# Mutations in a minibinder against a bacterial oxidoreductase

Target, a bacterial oxidoreductase: MLPILGSGSSVILLSSLAAHASVGTLAAYAATKGAIDTLVKHFAAQLGPRGIRVNAVAPGVVDTDMSSFVKTDAGQKAAVNMQALQRVARPEDIGPVIAFLASDEARWITGDSVRVDGGSKL

Starting minibinder: SPPPPVKGIPYVDVRKEDGLWRLYLVEKDGEEIPLMTRGKKPRAYKFKSASDAAVEALEVLDDDPDVLGIRVNDGRRVSVVVPVEKLAKLLAQ

Here is the predicted structure of the unmutated complex.
Amino acid sequence: MLPILGSGSSVILLSSLAAHASVGTLAAYAATKGAIDTLVKHFAAQLGPRGIRVNAVAPGVVDTDMSSFVKTDAGQKAAVNMQALQRVARPEDIGPVIAFLASDEARWITGDSVRVDGGSKL
Amino acid sequence: SPPPPVKGIPYVDVRKEDGLWRLYLVEKDGEEIPLMTRGKKPRAYKFKSASDAAVEALEVLDDDPDVLGIRVNDGRRVSVVVPVEKLAKLLAQ
């Protein structure tokens, strides 16, 4: 992947989209987020001189086609209890952020981790 | 012209071709398979926006544990989306 990158390219690290609900512990998720933030800054500094941007996207709970519990009323209520926005995210809430970070419109954004989680308390 | 397929890793290639965004599954051997809509008469995905293409690519990434990432290819530059939990495996390639 890296050898095909050139000036204006964007690297987007995605903290788990589907595995969030299956991880089983919020502490493990929080620890990996801290590591991702550090890694993003490191790669952005290393690749910036080549004109390559590096950012992370950190989704919260997302209702995907593979989700089962999140689709239930109980799963919906549990998820929204932890967040400011009062619905569970869909892939349609995440994809446009990815497209934006990959685009020239995000050309001055590098080294940052963007939470796309509806204001999750986590 | 689009950069060649990366071999050794399965990924989704999101390509802009002739003004439309198309999706390919690139297999480990580099074979490119157009991703197809579901239903009675499958058709190759064609999106007018990168955003809509990215949504479908994310669903594929979520659905298939063998898919290691997404390449976004606008004909000039390549960008990549890598799930953090797959990063070590991808770097070992």

All structures and changes in binding described here are computed predictions, not laboratory measurements.

## Round 1: L61M + D63E

In the binder's first helix, L61 grazes target L14, while D63 rests on target M66, close to the like-charged D65. The pair makes no predicted difference to complex formation, and the starting design stays.

M61 and E63 repeat the old contacts, though binder Y11 leaves target M1. Both substitutions are conservative, and glutamate keeps a negative charge beside target D65.

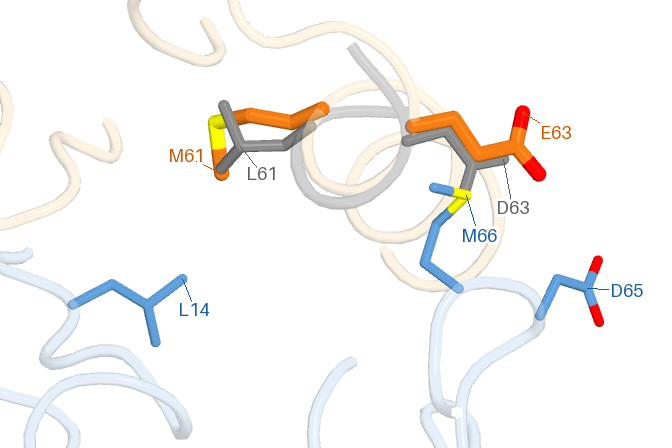
L61M + D63E near target L14, D65 and M66, with old side chains in gray, new ones in orange and target residues in blue. Only one of the repeated predictions is pictured each time, with dashes for its possible hydrogen bonds; the discussion ignores those that don't recur across predictions.

## Round 2: V6L

Binder V6, in the N-terminal loop, lies against target I4. V6->L is predicted to bind far more weakly than the best design so far and is dropped.

L6 finds no stable partner, and binder I9 and Y11 both lose target M1. New contacts elsewhere, including hydrogen bonds to target S10, do not compensate. The longer side chain may unsettle the loop's fit against the target's N-terminus.

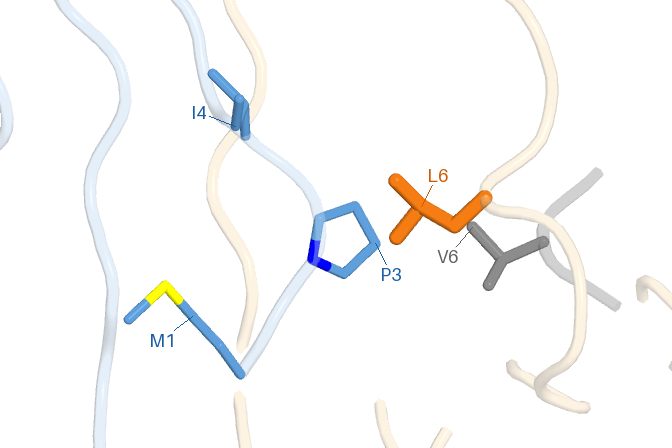
V6L with target M1, P3 and I4.

## Round 3: A50L

Binder A50, in the first helix, only just reaches target A99. For A50->L, predicted binding is higher, and this becomes the best design so far.

L50 packs against target A99, while binder Y11 loses target M1. Leucine probably bridges a gap that alanine leaves open, burying more nonpolar surface between the two helices.

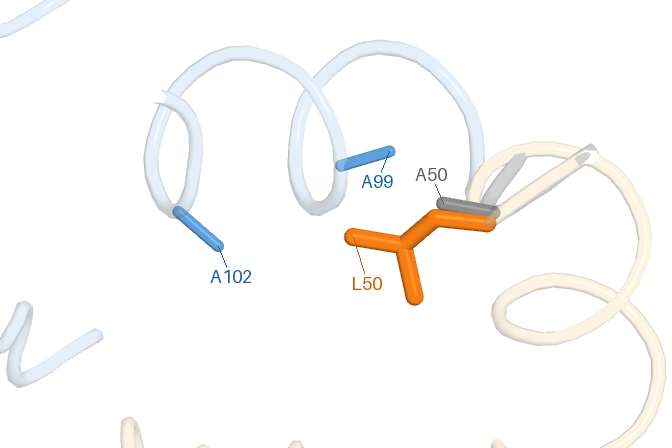
A50L with target A99 and A102.

## Round 4: L61F

Binder L61 makes only glancing contact with target L14. The modelled interface with L61->F is worse than that of the best design so far, and the mutation is discarded.

F61 has no consistent target contact, and binder V81 loses target I98. A rigid ring may fit poorly where the flexible methionine was tolerated.

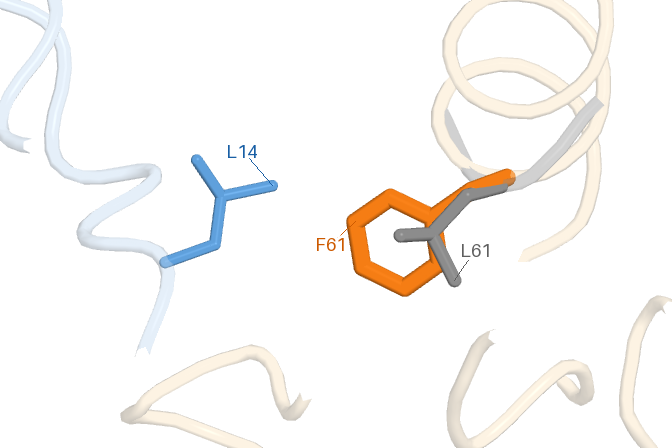
L61F with target L14.

## Round 5: S51A

Binder S51, in the first helix, sits against target P96. The S51->A change seems to do nothing for predicted binding and is not kept.

A51 touches the same proline, suggesting that this contact needs no hydroxyl group.

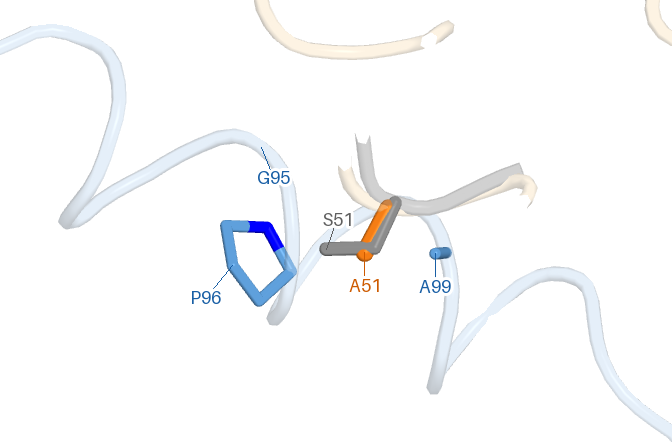
S51A with target G95, P96 and A99.

## Round 6: V80I

Binder V80, in the fifth strand, packs against target L5 and V11 and forms backbone hydrogen bonds with target S10 and I12. V80->I has no predicted effect on complex formation, so valine stays.

I80 keeps these contacts and adds target M1, while binder L87 reaches target F43. Both side chains are beta-branched and suit a strand, which may matter more than the extra packing.

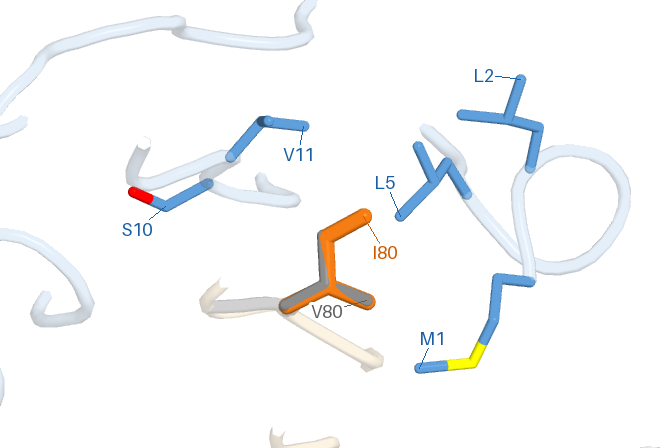
V80I with target M1, L2, L5, S10 and V11.

## Round 7: V55T + E59R

In the binder's first helix, V55 contacts target P91 and E92, and E59 contacts target P91 near the like-charged D65. Against the best design so far, the double mutant is predicted to bind more strongly, and both mutations are carried forward.

T55 keeps valine's partners. R59 still touches target P91 and forms a salt bridge with target E92, while binder D63 loses target M66. Trading repulsion for attraction on this acidic patch is a plausible cause, but neither mutation is tested alone.

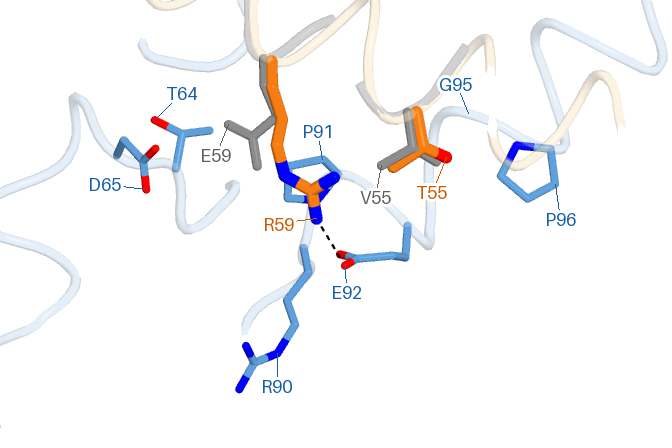
V55T + E59R with target T64, D65, R90, P91, E92, G95 and P96.

## Round 8: S79L

Binder S79, in the fifth strand, touches target S10 and hydrogen-bonds to its backbone. For S79->L, predicted binding is lower, and serine is retained.

L79 contacts target S10, V11, I12 and A102 but cannot make the side-chain hydrogen bond. Binder V78 gains a backbone bond to target S10 but loses target I4, and binder V80 and D62 lose target V11 and L17, respectively. A small polar residue appears to suit this strand pairing better than added bulk.

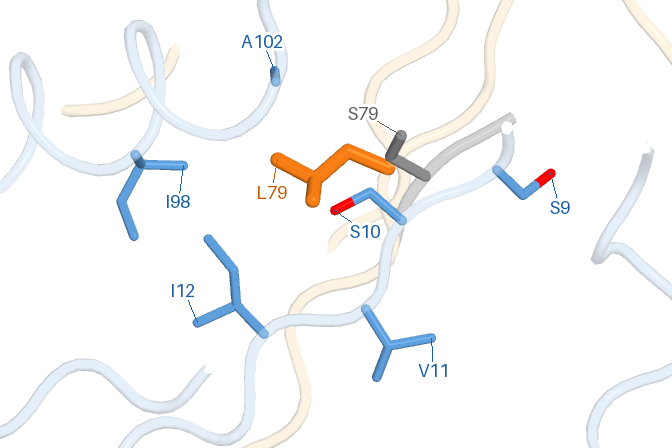
S79L with target S9, S10, V11, I12, I98 and A102.

## Round 9: I70L + V78R

Binder I70, in the fourth strand, has no lasting target contact. Binder V78, in the fifth, touches target I4 and makes a backbone hydrogen bond to target S9. The modelled interface is worse with the pair, and neither is kept.

L70 stays away from the target, while R78 keeps the hydrogen bond but loses target I4. That lost nonpolar contact could be responsible, although I70->L might also disturb the binder's own packing.

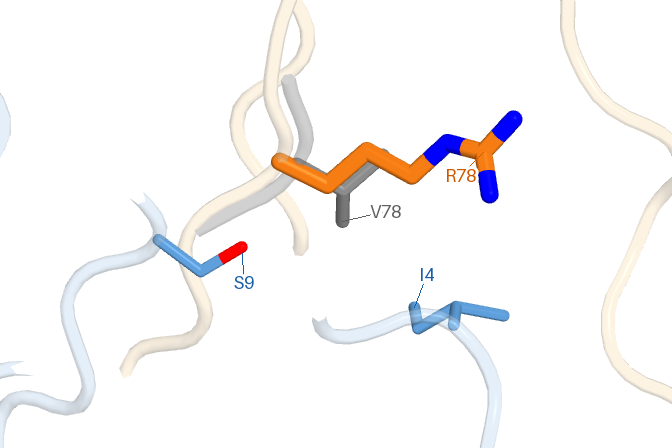
V78R with target I4 and S9.

## Round 10: L61F

L61->F returns, now in the design carrying L50, T55 and R59, where binder L61 still just brushes target L14. The change seems to hurt predicted binding and is again rejected.

F61 once more lacks a stable partner, and a new salt bridge between binder R38 and target D65 does not rescue it. The repeat suggests that the ring itself is unsuitable here.

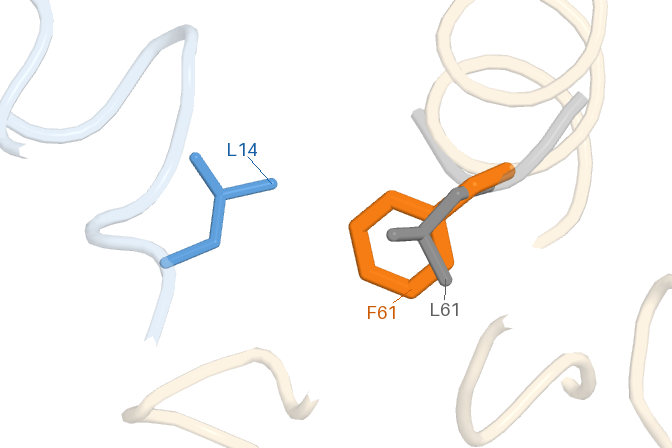
L61F beside target L14.

## Round 11: D62F

Binder D62, in the first helix, touches target L17, T64 and M66 and hydrogen-bonds to T64. D62->F makes no predicted difference to complex formation and is set aside.

F62 gives up the hydrogen bond and packs against target V62, T64 and P91. Binder R38 and D63 gain contacts around target D65, while binder R71 and V80 lose target I4 and L5. These gains and losses may cancel.

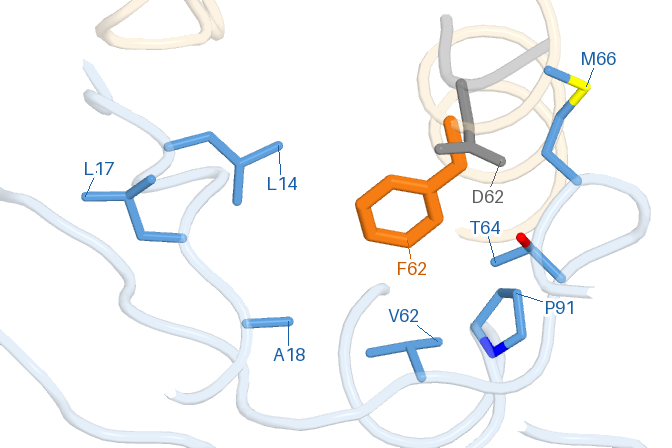
D62F with target L14, L17, A18, V62, T64, M66 and P91.

## Round 12: S79V + V81W

In the binder's fifth strand, S79 hydrogen-bonds to the backbone of target S10, and V81 nestles against target I12, L14 and I98. The pair is predicted to bind much more weakly than the best design so far and is dropped.

V79 touches target S10, I12 and A102 without the hydrogen bond, and W81 loses target L14. Binder D62 shifts from target T64 and M66 to hydrogen bonds with target S16, L17 and A18. Tryptophan may be too large for this site, but its effect cannot be separated from the loss of serine.

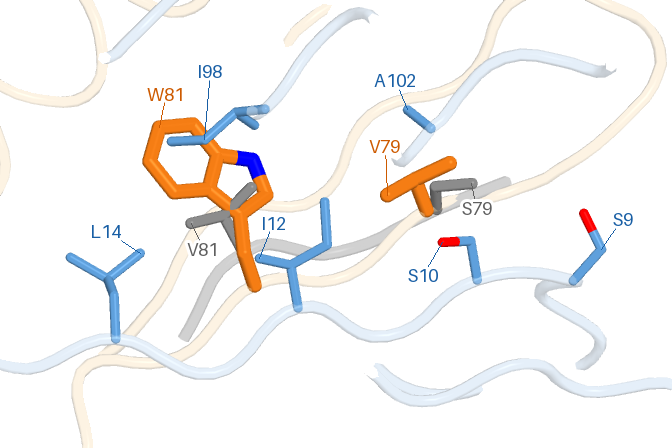
S79V + V81W with target S9, S10, I12, L14, I98 and A102.

## Round 13: D62I

Binder D62 again starts with its hydrogen bond to target T64 and its contacts with target L17 and M66. For D62->I, predicted binding holds steady, and aspartate stays.

I62 touches target L17 and T64, binder D63 picks up target M66, and binder V81 loses target I98. As with phenylalanine, nonpolar packing seems able to stand in for the hydrogen bond.

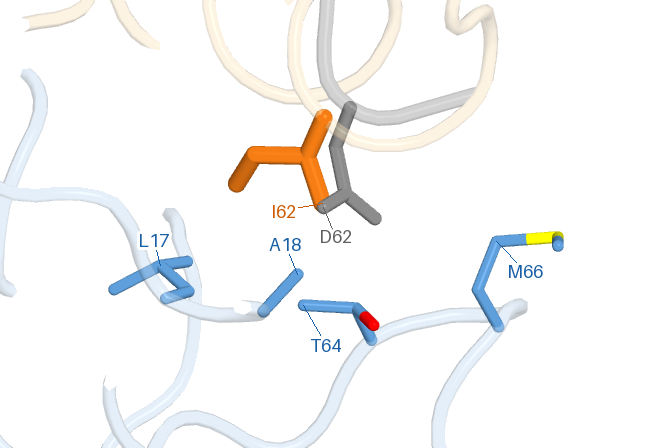
D62I with target L17, A18, T64 and M66.

## Round 14: S79F + P83W

Binder S79 bonds to the backbone of target S10, and P83, at the end of the same strand, skims target L14. The modelled interface with both mutations is far worse than that of the best design so far, and they are discarded.

F79 touches target S10 and A102, and W83 spreads across target L14 through L17. However, the serine's hydrogen bond is gone, binder V80 loses target L5 and V11, and binder I9 loses target M1. Two large rings may distort the strand pairing, though their separate contributions are unknown.

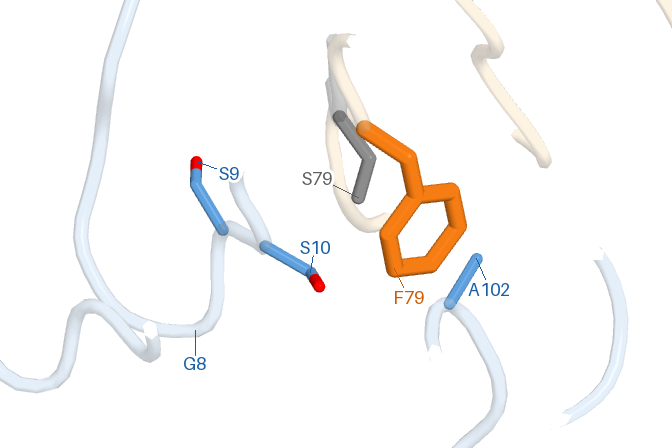
S79F with target G8, S9, S10 and A102.

## Round 15: V84F

Binder V84, in the second helix, contacts target L13 and I36 and shares a backbone hydrogen bond with target L14. The V84->F change appears to leave predicted binding unaltered and is not adopted.

F84 keeps the backbone bond and packs against target T32, I36 and L39, while binder V6, I9 and V80 lose contacts at the target's N-terminus. There seems to be room for a ring, but no net benefit.

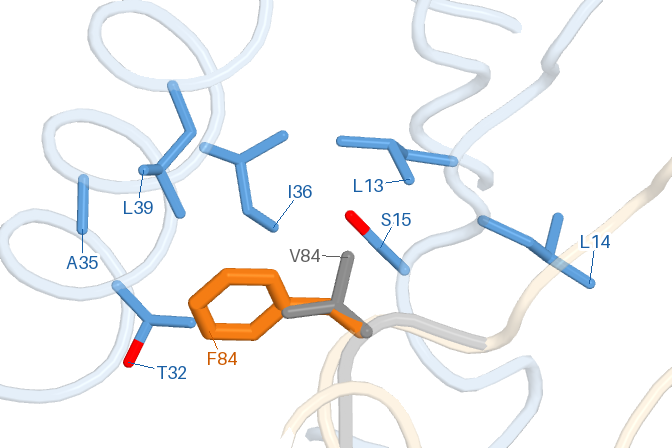
V84F with target L13, L14, S15, T32, A35, I36 and L39.

## Round 16: E85R

Binder E85, also in the second helix, lightly touches target L14 and S16. E85->R has no predicted consequence for complex formation, so glutamate remains.

R85 makes no persistent target contact. The position is probably too peripheral for its charge to matter.

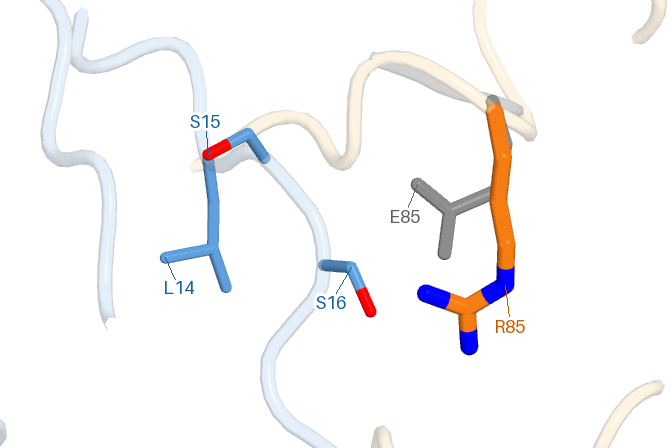
E85R with target L14, S15 and S16.

## Round 17: R76Q

Binder R76, in a loop, forms a salt bridge with target D104. R76->Q is predicted to be equivalent to the best design so far and is not kept.

Q76 has no regular partner, and binder V6 and V80 lose target I4 and L5. Binder R77 also pairs with target D104, which may make the lost bridge dispensable.

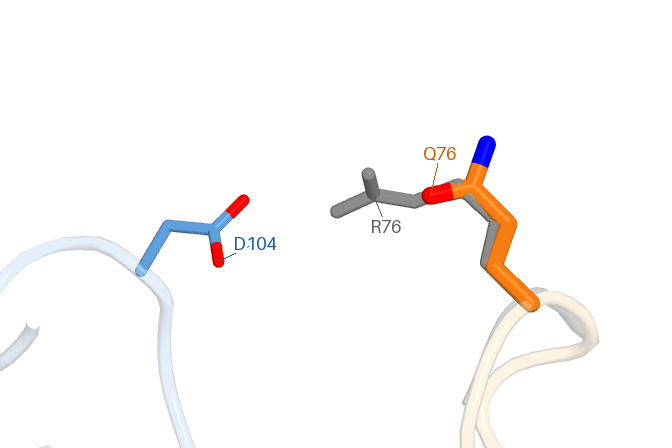
R76Q with target D104.

## Final design

The best design overall carries A50->L + V55->T + E59->R. It is predicted to bind far better than the starting design, with a confidently modelled interface.

Final sequence: SPPPPVKGIPYVDVRKEDGLWRLYLVEKDGEEIPLMTRGKKPRAYKFKSLSDAATEALRVLDDDPDVLGIRVNDGRRVSVVVPVEKLAKLLAQ

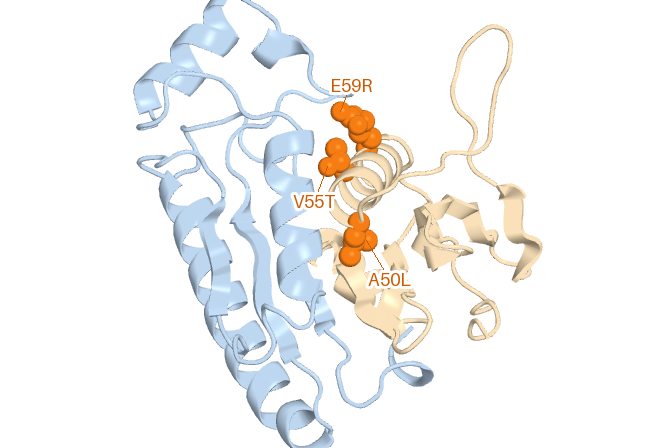
The final complex, with the target in pale blue, the binder in pale orange and side chains that differ from the start as orange spheres.

## What the predictions favor

The predictions favor a binder strand, residues 78 to 82, paired backbone to backbone with target S9 through L14. Along it they favor compact side chains: serine at 79 to bond with target S10, valine or isoleucine at 80, and valine at 78 and 81, although those two are changed only in pairs. Every variant with a nonpolar residue at 79 fares worse, even when that side chain touches more of the target.

The binder's first helix covers the target helix running from P91 to A102. Here the predictions favor leucine at 50 against target A99, serine or alanine at 51, and threonine at 55 together with arginine at 59 beside the acidic target E92. Binder L58 supplies nonpolar packing against target I94 and I98 but is never varied.

The substitutions to avoid are leucine for the loop valine at binder position 6, phenylalanine at 61, and the combinations that put large aromatic rings on the pairing strand. Binder positions 62, 76, 84 and 85 accept the alternatives tried, with no predicted gain.